# Side-chain substitutions in a minibinder against a DUF6429 protein

The site on this DUF6429 domain-containing protein, from the Terrabacteria group, poses a mixed chemical problem: exposed aliphatic and aromatic side chains lie among acids and bases, so a binder must cover nonpolar surface while accommodating nearby charges. All structures and binding effects described here are inferred by computation, not observed experimentally.

Target sequence: MEWDTDKIDEMALAVMFFSMFDEKLFDDTYYARMWKGLSWAITDRMHEKGWIADPRSKNKSVVVSEEGRKLAEELAVKYFARK

Starting 94-residue minibinder: SKEEADYKKQLKQLDALLEKAEKGDLGLKKSDKGKVRKAVEEIMEFFKKNPKASKKTKLAFIKKKVKENPQNAKVIKMLVIQAVPKDLDDDDDQ

A model of the two together, with the target as the first chain:
Amino acid sequence: MEWDTDKIDEMALAVMFFSMFDEKLFDDTYYARMWKGLSWAITDRMHEKGWIADPRSKNKSVVVSEEGRKLAEELAVKYFARK
Amino acid sequence: SKEEADYKKQLKQLDALLEKAEKGDLGLKKSDKGKVRKAVEEIMEFFKKNPKASKKTKLAFIKKKVKENPQNAKVIKMLVIQAVPKDLDDDDDQ
């Protein structure tokens, strides 16, 4: 079976929108992180796509890029918002 | 070396991020691009030379560079987050 990995990663990002949280850098500057809870294959591809930082670290969460956060919200609205 | 290759990759990513910041919502003026690049590059170099520095020490250095260029404080902070996100991870348990 060949899987459509681009579609898998898109759906994963849409779901992970609900697992994202803001972290304070300092003063009033915030950036998004998400908890790690997906397979390495998915998170490695999300990193290659520029949506998240390198998931290969000791931290339980990973930085979500500005592009990744915006796309995650768009996809979550597209797929999960009630009409 | 592997460290040098990784750093070169990070610098390439910074150049791409600067292009996005100039064209996007961060409002980076073309005339400020060189100054902002230099500020972020100095932060990245500090992190490279001080890999065992605490997160607190790394954040203090970012604050220092931002104070030197307050007009571009937001852009510098956002670029650092995107260029070297692993340096913003919590310190390892001791």

Initially, binder helices 3 and 4 lie against target L25 and F26, and the following loop reaches target R33 and A53–N59. Mutations are in the binder, and each variant is compared with the parent, the best design up to that point.

## 1. K77E + L88I

Computed binding falls sharply. In helix 4, E77 still touches target L25 and F26 but loses the lysine's hydrogen bond to T29, while loop residue I88 only grazes L25. A carboxylate may be unwelcome near target D27 and D28, though neither mutation is tested alone.

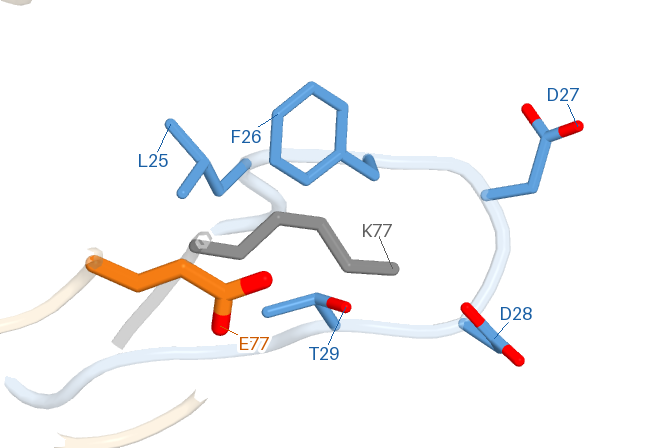
K77E with target L25, F26, D27, D28 and T29; in close-ups, the old side chain is gray, the new one orange and the target's residues blue. Each close-up shows one of several predicted models, with close polar atoms joined by dashes; only those that persist from model to model count as bonds in the text.

## 2. L59F + D90A

Computed binding is essentially unchanged, and the parent stays. In helix 3, F59 rests on target L25 as leucine did. A90 removes an acid near target E23 and makes no lasting contact; relieving that like-charge pairing brings no net gain here.

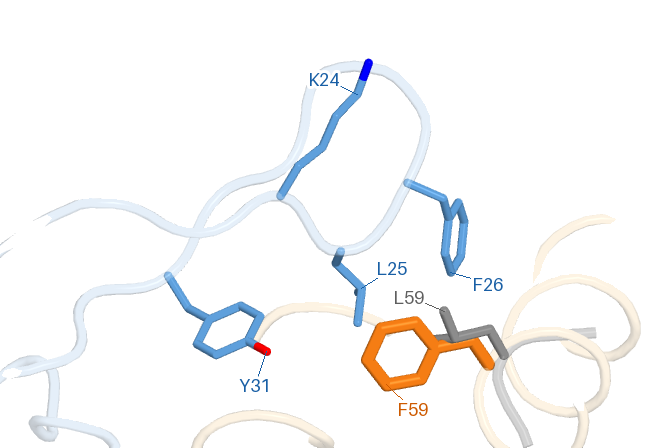
L59F with target K24, L25, F26 and Y31.

## 3. Q82L + P85S

This pair lowers computed binding. Position 82, in helix 4, exchanges target E66 for A53 and S65, while loop residue S85 keeps target V63 but loses A53. Giving up proline's nonpolar, rigid ring may outweigh the leucine's new packing.

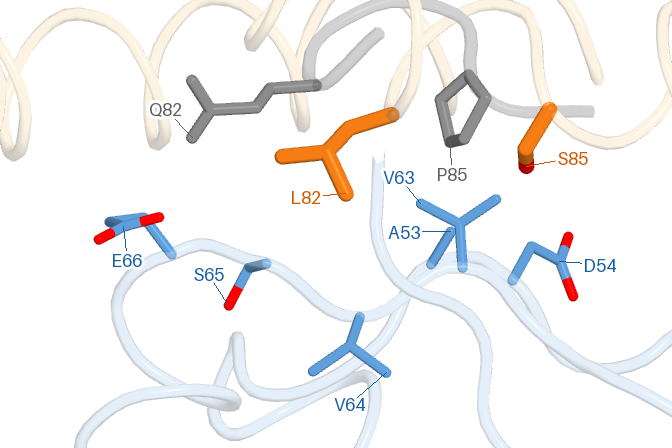
Q82L and P85S with target A53, V63, S65 and E66.

## 4. D25M + K86F

Computed binding goes down. Both loop positions lose salt bridges: M25 trades target K70 for packing against E67, and F86 loses D54 along with a hydrogen bond to the R56 backbone. Phenylalanine cannot replace these polar interactions. The binder shifts, and its P85 leaves target A53 and V63.

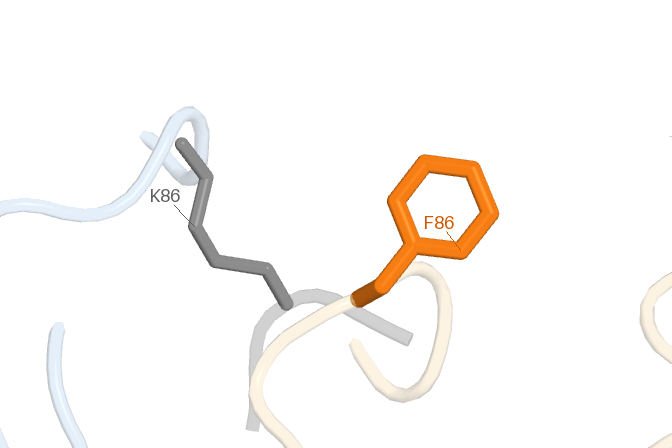
K86F, with the old binder laid onto the new pose and no target residue close enough to draw.

## 5. K77E + L88T + D90Y

The result is a steep drop in computed binding. No reliable pose emerges, so new contacts cannot be assigned. The acid at 77 recurs from variant 1, but so does replacement of L88, which lay against target L25; either could contribute, as could Y90.

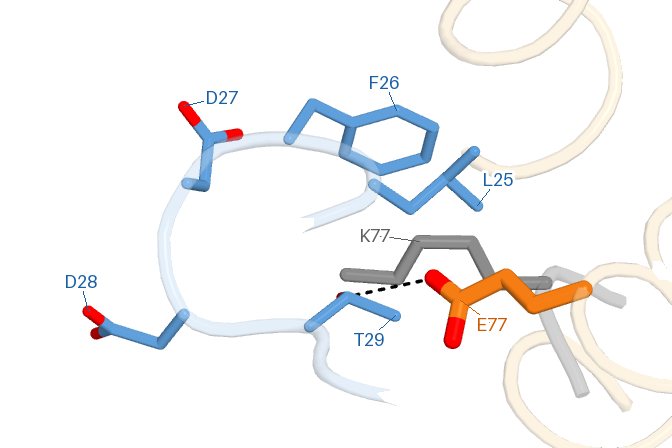
K77E with target L25, F26, D27, D28 and T29.

## 6. I81F + K86R

Computed binding drops steeply, and the complex cannot be modelled with confidence. In the parent, I81 of helix 4 sits against target L25 and Y31, where a phenyl ring may be too bulky. R86 preserves the charge that paired with target D54, but changes its geometry.

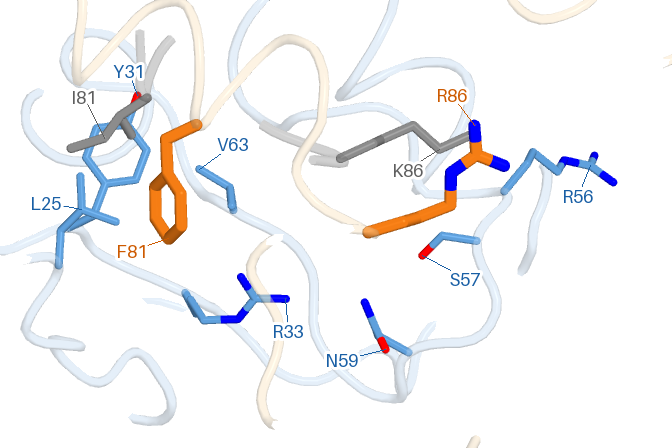
I81F and K86R with target L25, Y31, R33, R56 and V63.

## 7. L59P + K77R + I81Q

Together these greatly reduce computed binding. All three original residues touched target L25, and the variant has no dependable placement. Proline may distort helix 3, and glutamine brings an amide to a nonpolar contact; the arginine's effect cannot be separated.

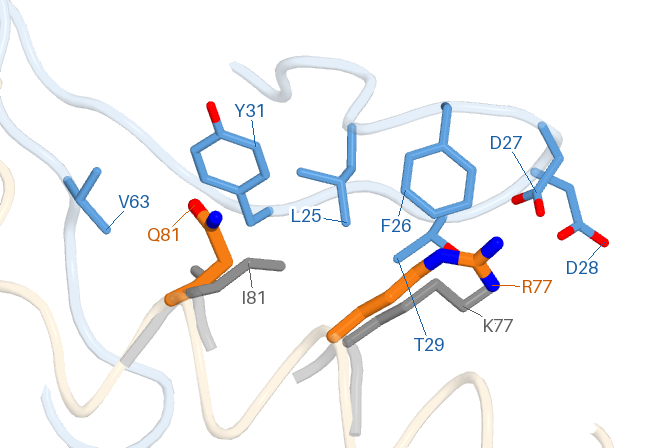
K77R and I81Q, laid onto the earlier design's pose, with target L25, F26, T29 and Y31.

## 8. K63L + P85Y

Computed binding declines strongly, leaving the pose uncertain. Binder K63, in helix 3, lay against target F26, and P85 against A53 and V63. Tyrosine may not fit the space that proline occupied, while leucine removes a positive charge near the target's acidic loop.

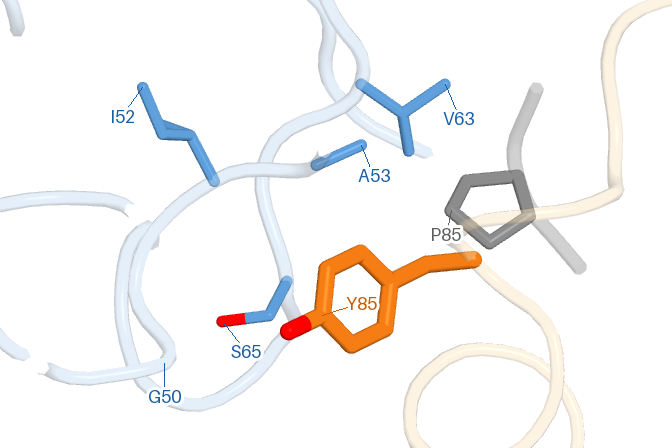
P85Y with target G50, I52, A53, V63 and S65.

## 9. D25P + L59V + M78H

Computed binding goes up, and this variant becomes the parent. In helix 4, H78 hydrogen-bonds to target E66, which methionine merely touched, plausibly a better match for a carboxylate. V59 moves from target L25 to F26. P25 has no steady partner, so the former salt bridge to target K70 is dispensable in this combination.

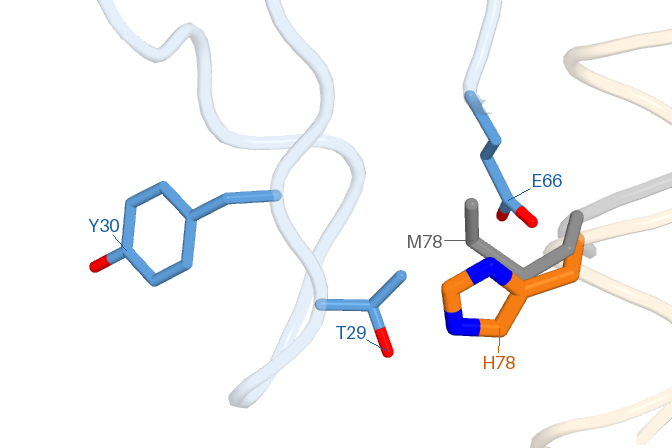
M78H with target T29, Y30 and E66.

## 10. I62E + I81T

A large fall in computed binding follows, with no trustworthy pose. I62, in helix 3, covered target F26, and I81 covered L25 and Y31. An acid and a small alcohol probably shield these hydrophobic side chains poorly.

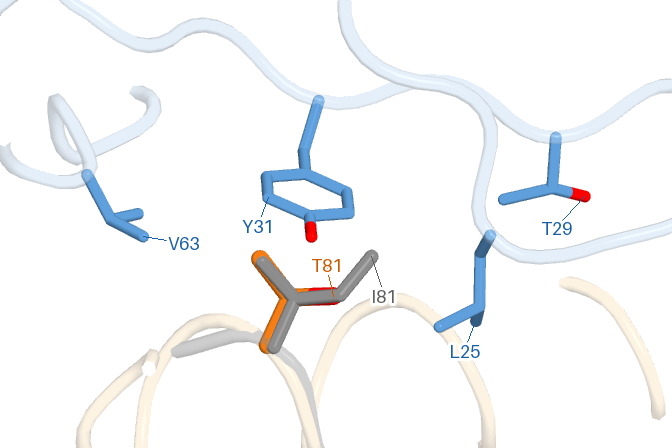
I81T, laid onto the earlier design's pose, with target L25, T29, Y31 and V63.

## 11. K20R + K77P

Computed binding rises, and both mutations are carried forward. In helix 1, K20 had no stable contact in this parent; R20 hydrogen-bonds to the target's E48 backbone and lies against G50 and E67. P77 retains only target F26, giving up L25, T29 and a salt bridge to D28, so lysine is not required there. The pose shifts, bringing binder P25 onto target E66, E67 and K70, which may help offset those losses.

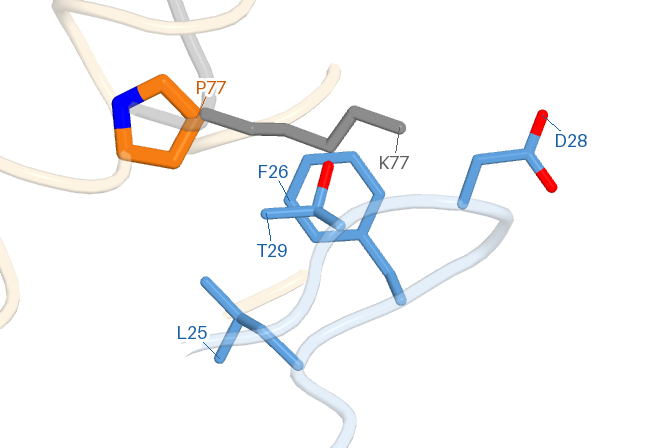
K77P with target L25, F26, D28 and T29.

## 12. Q13E + Q82M

The pair raises computed binding and joins the parent. Q82 touched only target S65, whereas M82 also reaches I52 and A53; a flexible nonpolar chain seems suited to this patch. E13, in helix 1, loses a hydrogen bond to target H47. Salt bridges also appear from binder K74 to target E66 and from binder D93 to target R33.

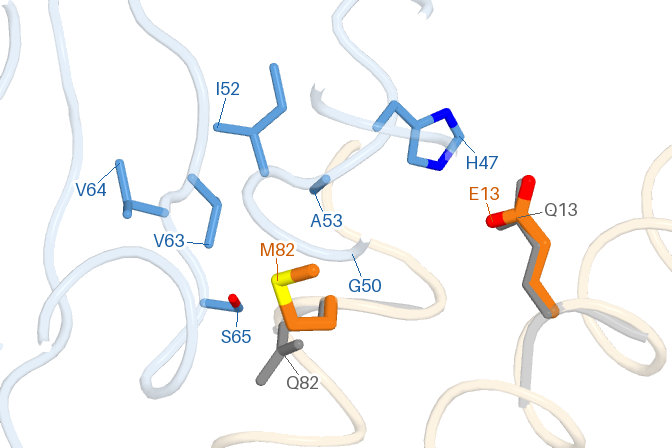
Q82M and Q13E with target H47, I52, A53, V63 and S65.

## 13. P25E + H78V + Q94S

Computed binding goes down sharply. E25 forms a salt bridge with target K70 but abandons E66 and E67. V78 loses histidine's hydrogen bonds to target E66 and the Y30 backbone, which valine's side chain cannot make. Terminal position 94 is peripheral before and after, so the other two mutations are likelier causes.

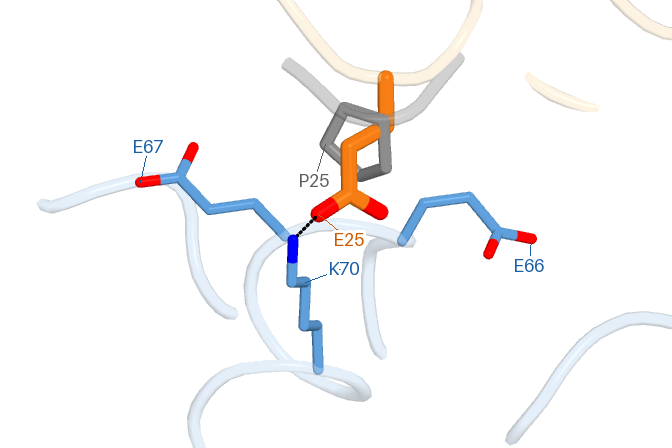
P25E with target E66, E67 and K70.

## 14. V59A + K63L

Here computed binding decreases greatly. Both positions still touch target F26, and A59 adds L25, but L63 loses the salt bridge to target D27. Binder P77 also leaves F26. Since K63L appears in variant 8 too, the lysine's charge may matter, although it is never changed alone.

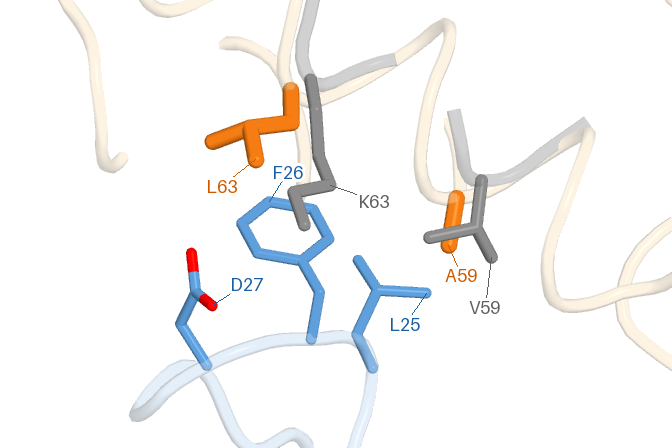
K63L and V59A with target L25, F26 and D27.

## 15. M82R + D90L

Computed binding falls far below the parent's, and no convincing complex is predicted. Arginine puts a large charged group where methionine covered target I52, A53 and S65, a plausible mismatch. D90 had only brushed target N59.

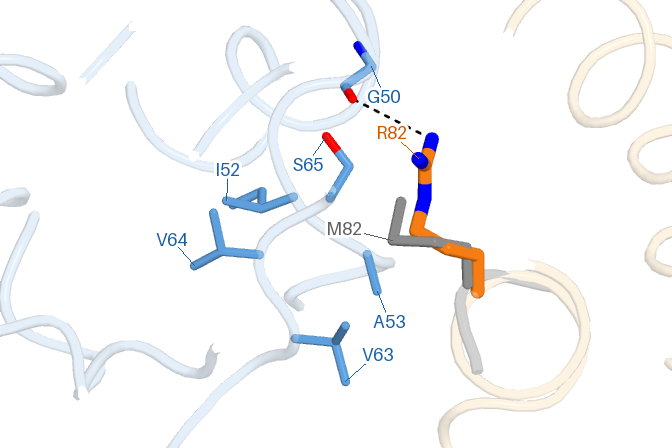
M82R with target I52, A53, V63 and S65.

## 16. A16K + D93N

Computed binding increases, and both mutations are kept. Position 16, in helix 1, has no steady target contact either way, and loop residue N93 loses the aspartate's interactions with target R33, N59 and S61. The contacts do not explain the gain.

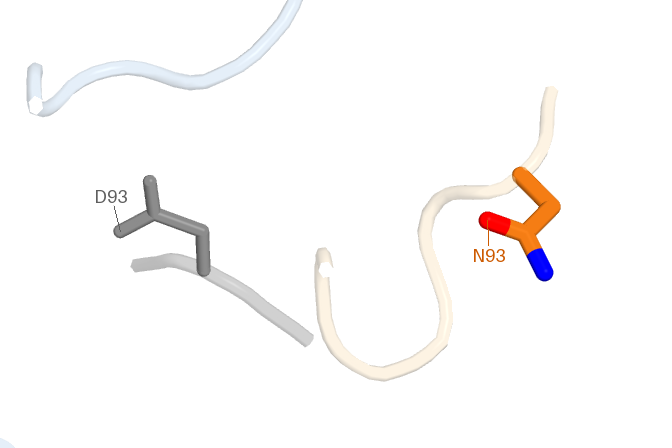
D93N, with the old binder laid onto the new pose and no target residue close enough to draw.

## The resulting design

Variant 16 is best overall, with a confidently modelled interface and computed binding far above the start. It carries Q13E + A16K + K20R + D25P + L59V + K77P + M78H + Q82M + D93N.

Final sequence: SKEEADYKKQLKELDKLLERAEKGPLGLKKSDKGKVRKAVEEIMEFFKKNPKASKKTKVAFIKKKVKENPQNAKVIPHLVIMAVPKDLDDDDNQ

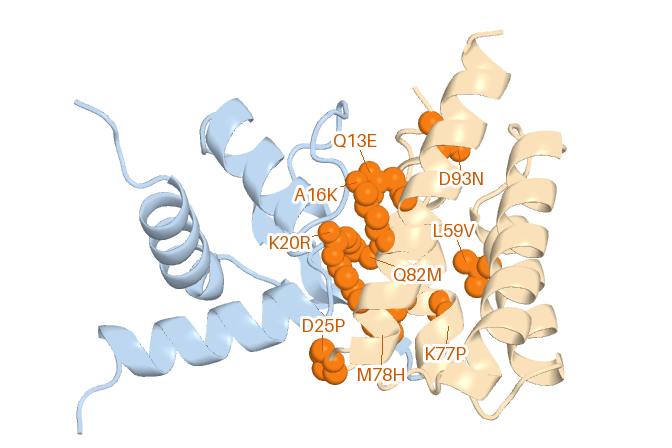
The final complex, with the target pale blue, the binder pale orange and side chains that differ from the start as orange spheres.

## What the target asks of a binder

The predictions favor a nonpolar center: binder V59, I62 and P77 on target F26; I81 on target L25, Y31 and V63; and M82 and P85 around target A53. Around it, they favor polar partners: binder K63 for target D27, H78 and K74 for E66, D89 for R33, and R20 and K86 for the E48 and R56 backbones. Binder P25 lies against the target helix bearing E66 and K70.

They disfavor acids at binder positions 62 and 77, aromatic or polar replacements at 81 and 85, arginine at 82, and uncharged hydrophobic residues at 63 and 86. Because every variant combines mutations, these single-position preferences remain inferences.